Scientist: The target is a LexA repressor DNA-binding domain-containing protein from Streptomyces.

Target sequence: MLSRNSHARKAVVSLTERQARIVRSAREWVAEYGEAPSLRELAEAAGLSSPLSAHYQVQRMRERGVVVETRGRRSERCPNCGY

Starting minibinder: SEEERREFLRYYRRAMLKAVAVLEKQEDPKERELGKKLKVLIAQGSGEETVQAFEERLMELYKDDEERADEIWDKVEALP

Modelled complex:
């Protein structure tokens, strides 16, 4: 019944409603356009007025192991900067 | 490009100012204090490092209360 390994239940962390909207919007974007959305595109798709709000949630989810990829950063030159 | 980066930072600055305005009006003194500190931070800089520092402080305050963080963002989104 319970996991023999504490890591077997990786998705134990529940997403907030806002976070779930962002994840769904990012997945739908990739399904439609074949590439990750920019932060602005992601914010608009998720119904957020600000890329800052989207960026905050993406960073928060990343800290918890939930990865949402975005485009429009310096990924071509510097993949570690987050905008 | 540099123009795209500057445009992006201008949008970020506007949103940071809205978040400061929201935080300064909350009943919780910790949120009001954060708003004051973030206002000073924004006044001292305008680059990517300012945005990163802003988010780090916000994430630290709400590290154990993601629902409250979402409530704050909802209030920010409600501003014109």
């Amino acid at each position: 019944m319970l996991s023999r390994n504490s890591h077997a239940r990786k998705a134990v962390v529940s997403l907030t409603e806002r976070q779930a909207r962002i994840v769904r919007s990012a997945r739908e974007w990739v399904a439609e356009y074949g590439e990750a959305p920019s932060l602005r595109e992601l914010a608009e798709a998720a119904g957020l007025s600000s890329p800052l709000s989207a960026h905050y949630q993406v960073q928060r989810m990343r800290e918890r192991g939930v990865v949402v990829e975005t485009r429009g950063r310096r990924s071509e030159r510097c993949p570690n900067c987050g905008y | 490009s540099e123009e795209e980066r500057r445009e992006f930072l201008r949008y970020y600055r506007r949103a940071m100012l809205k978040a400061v305005a929201v935080l300064e009006k909350q009943e919780d003194p910790k949120e009001r204090e954060l708003g004051k500190k973030l206002k000073v931070l924004i006044a001292q800089g305008s680059g990517e490092e300012t945005v990163q520092a802003f988010e780090e402080r916000l994430m630290e305050l709400y590290k154990d209360d993601e629902e409250r963080a979402d409530e704050i963002w909802d209030k920010v989104e409600a501003l014109p």

Colleague: All structures and binding effects discussed here come from computed predictions, not from measurements.

Scientist: The first round puts F8V/D70L into the binder. What happens?

Colleague: Binding is predicted to weaken greatly. Binder Phe8 rests on target Leu39, and binder Asp70 hydrogen-bonds to target Thr16 and Gln57. The variant cannot be placed reliably, but valine has less reach and leucine cannot form those bonds. The starting design remains the template, the best so far on which edits are made.

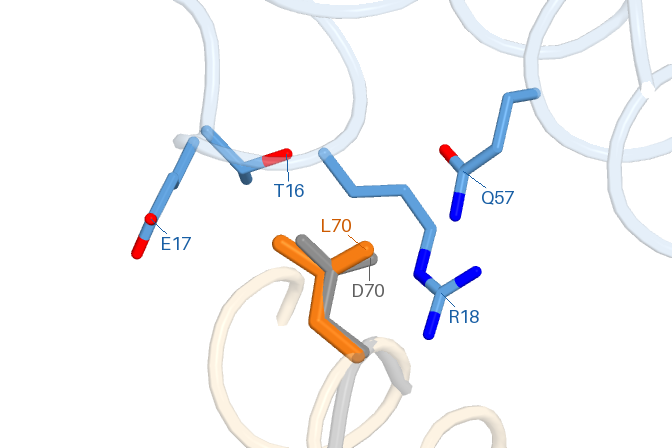
D70L overlaid on the template's pose near target Thr16, Arg18 and Gln57, with the old side chain gray, the new one orange and target residues blue. The close-ups each come from a single predicted structure, whose polar contacts are dashed; the text follows the consensus of the predictions, so the two can differ.

Scientist: What about A69E/E77Y?

Colleague: It scores far below the template, with no trustworthy pose. Binder Ala69 lies against target Tyr56, where a larger, charged group may fit poorly. Binder Glu77 hydrogen-bonds to target Ser49, an arrangement tyrosine might disturb.

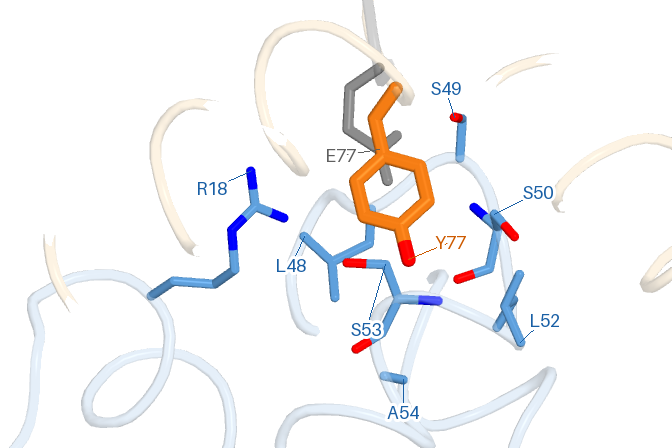
E77Y overlaid on the template's pose near target Arg18, Leu48 and Ser49.

Scientist: And E48M/W73Y?

Colleague: That is expected to hurt. Binder Glu48 only grazes the target, whereas Trp73 covers target Leu52, Ser53 and Tyr56. The smaller, more polar tyrosine is the likelier cause, though the new pose is uncertain.

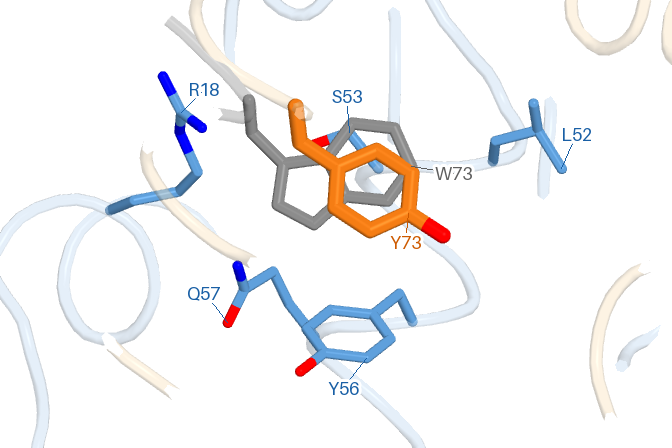
W73Y beside target Leu52, Ser53 and Tyr56.

Scientist: How does E66D fare?

Colleague: The modelled interface improves, and this becomes the template. Like the glutamate, binder Asp66 in helix 4 hydrogen-bonds to target Gln19 and forms salt bridges with Arg60 and Arg64, though it no longer packs against Arg64. A shorter acid may give up less flexibility to hold these partners. Meanwhile, binder Met59 reaches target Gln59, and binder Glu77 trades its hydrogen bonds to target Ser49 for a salt bridge with Arg18.

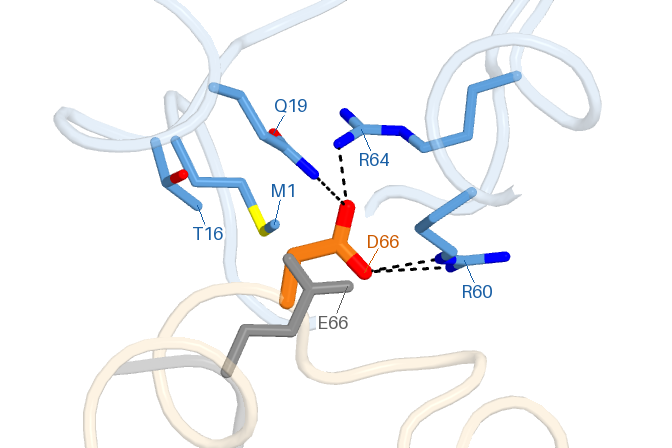
E66D among target Gln19, Arg60 and Arg64.

Scientist: What does A69L/E77Q do?

Colleague: It is expected to hurt badly, and no dependable pose emerges. Leucine may crowd target Tyr56 where alanine fits, while glutamine lacks the charge for the salt bridge to target Arg18. Either could be responsible.

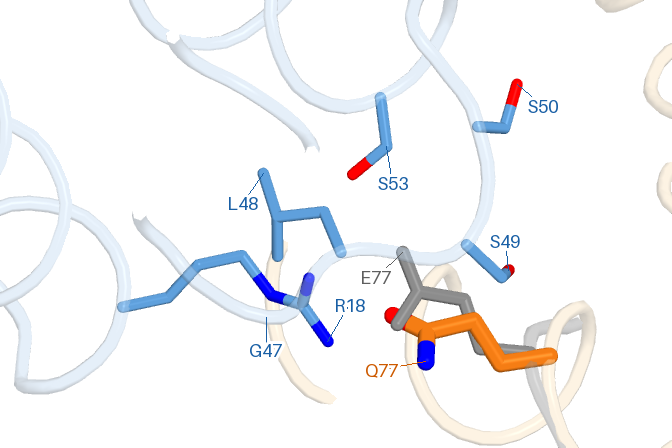
E77Q overlaid on the template's pose near target Arg18, Leu48 and Ser53.

Scientist: And V51L/Y62M?

Colleague: The pair scores far below the template, with its placement unresolved. Binder Val51 only brushes target Leu52 and Tyr83, as binder Tyr62 does target Tyr56 and Arg60, so the contacts don't explain the drop.

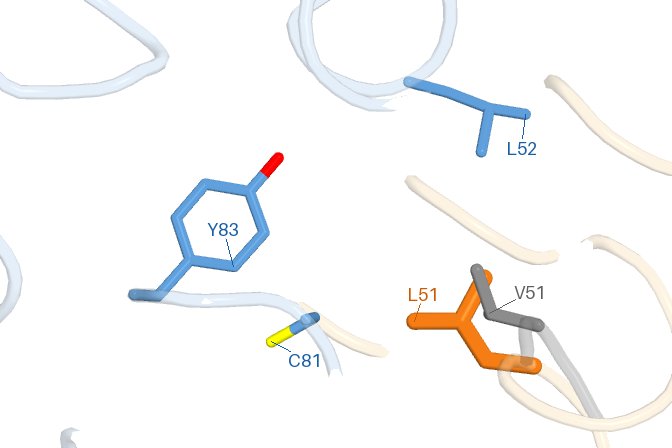
V51L near target Leu52, Cys81 and Tyr83.

Scientist: What comes of R5E/W73F?

Colleague: Predicted binding is essentially unchanged, so the template stays. Binder position 5 has no stable contact either way. Phenylalanine covers target Leu52, Ser53 and Tyr56 as tryptophan does, suggesting that a nonpolar ring suffices.

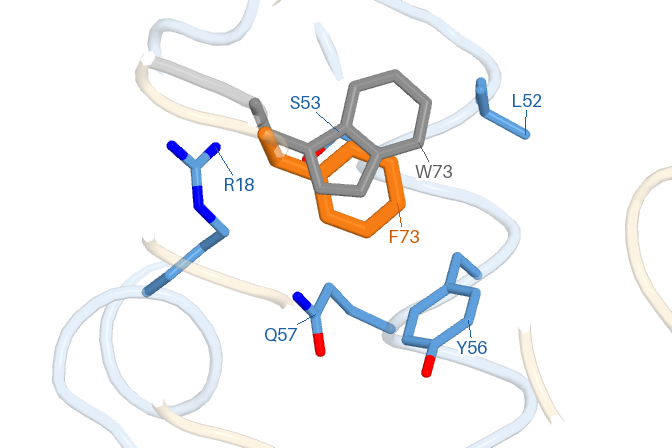
W73F beside target Leu52, Ser53 and Tyr56.

Scientist: How about F8Y/K63P?

Colleague: Binding is predicted to weaken sharply, leaving no reliable pose. In the template, binder Phe8 touches target Arg40 and Cys81, and binder Lys63 hydrogen-bonds through its backbone to target Arg60. Proline restricts the backbone and may distort that binder loop, but this round cannot separate the edits.

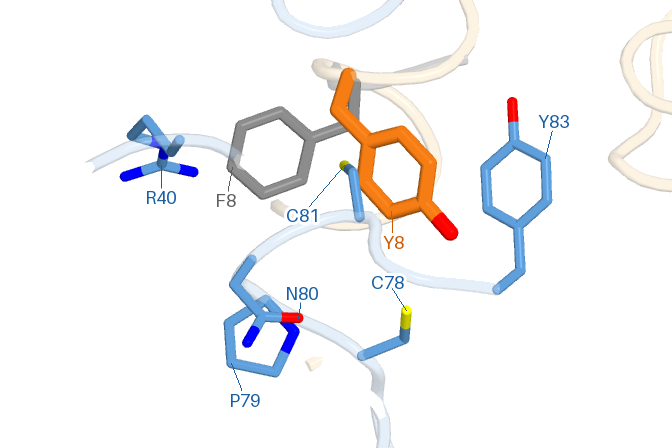
F8Y overlaid on the template's pose near target Arg40, Cys81 and Tyr83.

Scientist: What happens with Q52L/D66I?

Colleague: It scores far below the template and cannot be positioned with confidence. Binder Gln52 has no lasting contact here, so suspicion falls on isoleucine, which cannot replace the aspartate's polar bonds to target Gln19, Arg60 and Arg64.

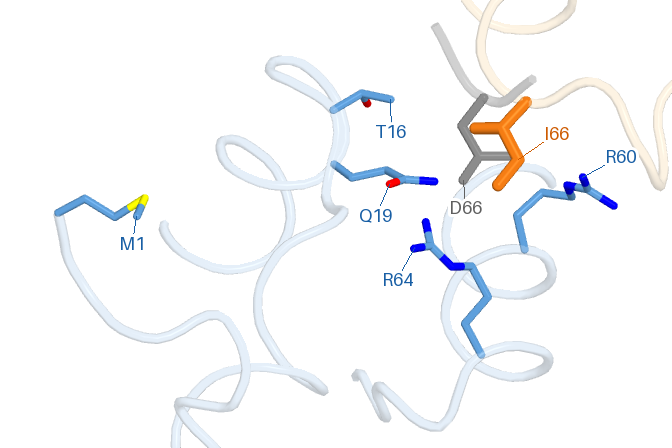
D66I among target Gln19, Arg60 and Arg64.

Scientist: And A15S/D74W?

Colleague: Those are expected to hurt severely. Serine brings a polar group to where binder Ala15 meets target Leu52, and tryptophan removes binder Asp74's salt bridge to target Arg18. Both are plausible costs, though there is no credible pose to inspect.

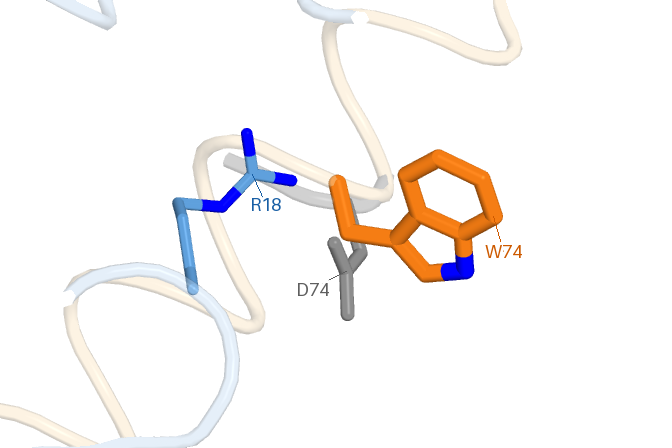
D74W overlaid on the template's pose near target Arg18.

Scientist: Where does Y11M/D66E land?

Colleague: It scores about level with the template, which stays. Binder Met11 keeps the tyrosine's contact with target Pro51 but loses its hydrogen bond to the Ser49 backbone. Binder Glu66 retains both salt bridges. Since aspartate alone scores above glutamate, methionine may be offsetting a cost.

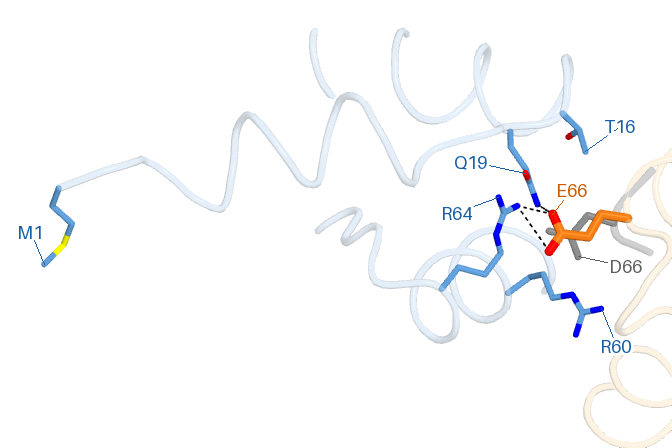
D66E among target Gln19, Arg60 and Arg64.

Scientist: What about L58F/W73I?

Colleague: The pair is predicted to weaken binding greatly, and its pose is doubtful. Binder Leu58 and Trp73 both lean on target Tyr56. Phenylalanine might crowd that spot, while branched isoleucine lacks a ring's broad face.

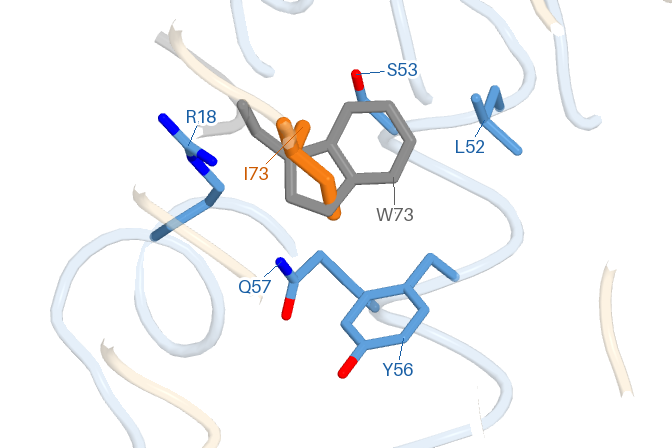
W73I beside target Leu52, Ser53 and Tyr56.

Scientist: How does E55S/D66W compare?

Colleague: The modelled interface deteriorates. Binder Ser55 keeps a hydrogen bond to target His55 but loses the glutamate's packing against target Leu52 and His55 and its bond to the Tyr56 backbone. Binder Trp66 touches target Gln19, Arg60 and Arg64 without the former hydrogen bond or salt bridges, so bulk seems a poor substitute for charge.

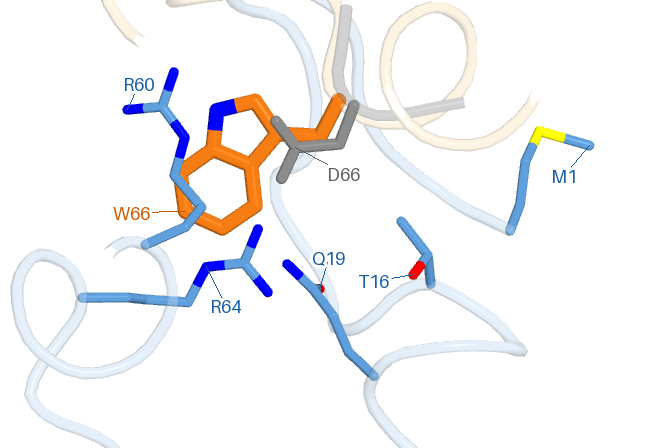
D66W among target Gln19, Arg60 and Arg64.

Scientist: And F8Y/E55L?

Colleague: This is predicted to strengthen binding greatly, and it becomes the template. Binder Leu55, in helix 3, gives up the glutamate's hydrogen bonds and nestles against target Leu52, His55 and Tyr56. That patch of leucine and rings plausibly suits a nonpolar partner, since burying a charge is costly. Binder position 8 shifts from target Arg40 and Cys81 to Arg73, and binder Tyr12 gains a hydrogen bond to target His55. Neither edit can take sole credit.

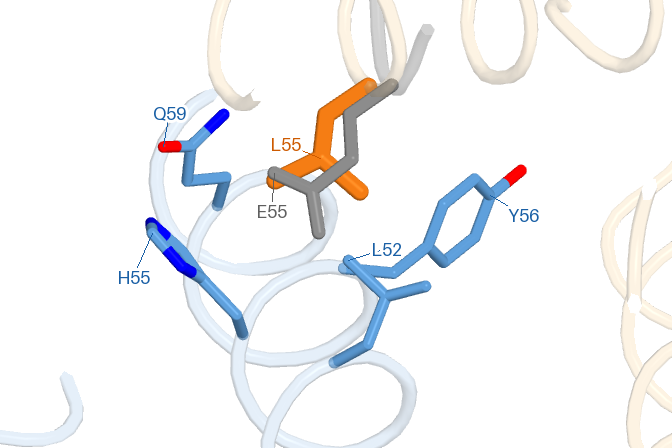
E55L beside target Leu52, His55 and Tyr56.

Scientist: What does Y8F/Y11M do?

Colleague: It scores above the template and replaces it. In binder helix 1, position 8 moves from target Arg73 to Cys81 and Tyr83, and position 11 from target Arg40 to Pro51. Matching nonpolar side chains with less polar partners may explain the gain. Undoing F8Y here also hints that E55L drives the previous improvement.

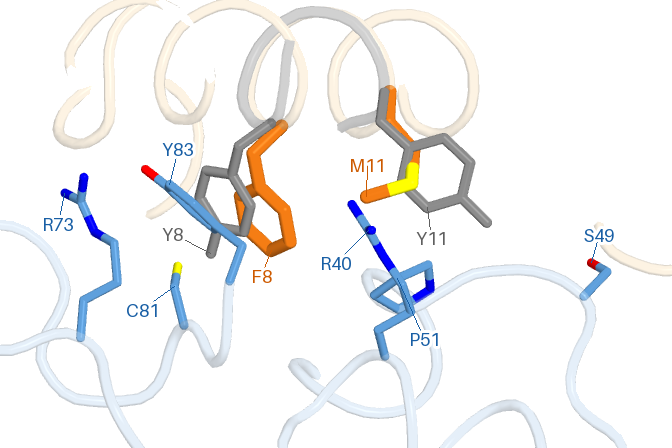
Y8F/Y11M with target Arg40, Pro51, Arg73, Cys81 and Tyr83.

Scientist: How about Y12M/S46E?

Colleague: The modelled interface holds steady, and neither edit is kept. Binder Met12 still sits against target Pro51, Leu52 and His55, so the tyrosine's lost hydrogen bond appears dispensable. Binder position 46, in a loop, makes no consistent contact.

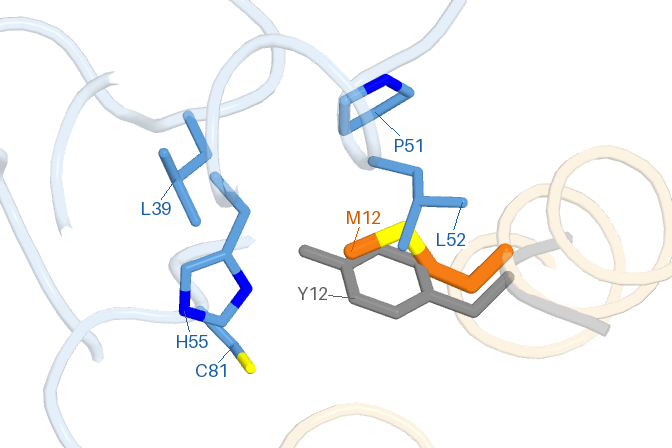
Y12M beside target Pro51, Leu52 and His55.

Scientist: What comes of F54H/D66N?

Colleague: The modelled interface deteriorates sharply. Binder Asn66 hydrogen-bonds to target Arg60 but loses both salt bridges and the bond to target Gln19. Asparagine is close to aspartate in size, which points to charge. However, binder Phe54 scarcely reaches the target, and replacing it might disturb the binder's own packing.

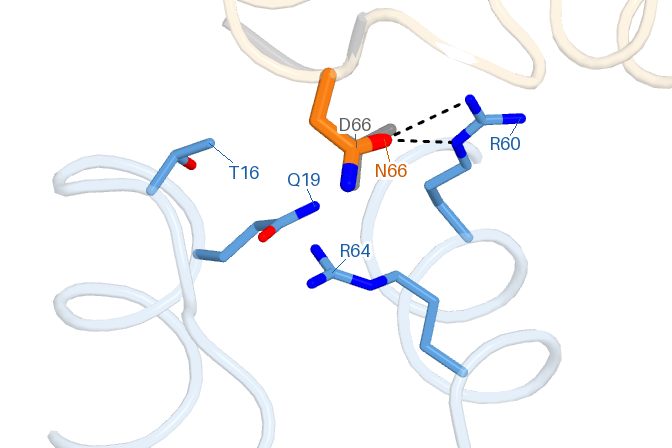
D66N among target Gln19, Arg60 and Arg64.

Scientist: And E67Q?

Colleague: It is expected to make little difference, so the template stands. Binder Glu67 rests on target Thr16, while glutamine only skims it, suggesting that neither this contact nor the charge matters much.

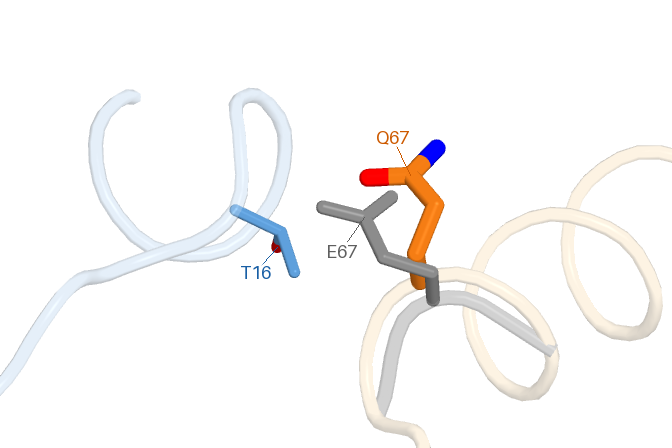
E67Q near target Thr16.

Scientist: Which design is best overall?

Colleague: The one carrying Y11M/E55L/E66D, which scores far above the start and has a confidently predicted interface.

Its sequence: SEEERREFLRMYRRAMLKAVAVLEKQEDPKERELGKKLKVLIAQGSGEETVQAFLERLMELYKDDDERADEIWDKVEALP

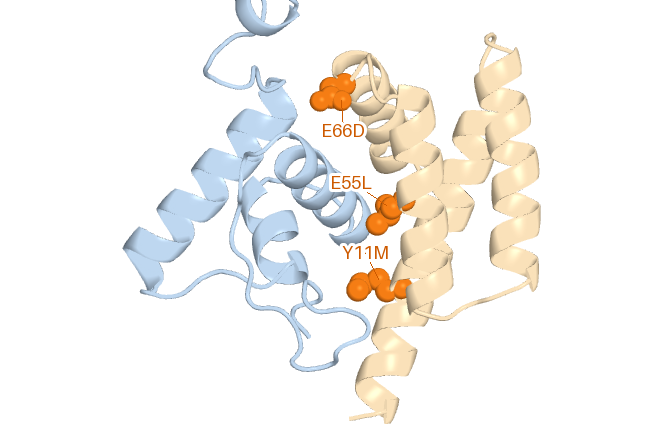
The whole final complex, with the target pale blue, the binder pale orange and the Y11M/E55L/E66D side chains as orange spheres.

Scientist: So what does this target want from a binder?

Colleague: The predictions favor a largely nonpolar face over target Pro51, Leu52, His55 and Tyr56. On the binder, that means leucine at 55, tryptophan or phenylalanine at 73, and tyrosine or methionine at 12, supported by Met11, Ala15, Met16, Leu58, Met59 and a small Ala69. Binder Phe8 extends this face to target Cys81 and Tyr83.

Beside it, they favor acids. Binder position 66, preferably aspartate, pairs with target Arg60 and Arg64. Binder Asp74 and Glu77 pair with target Arg18, and binder Asp70 hydrogen-bonds to target Thr16 and Gln57.

They disfavor removing those acids, enlarging binder position 58 or 69, putting tyrosine or isoleucine at 73, or placing proline at 63. Each of those warnings rests on paired edits, so the blame for any single one remains an inference.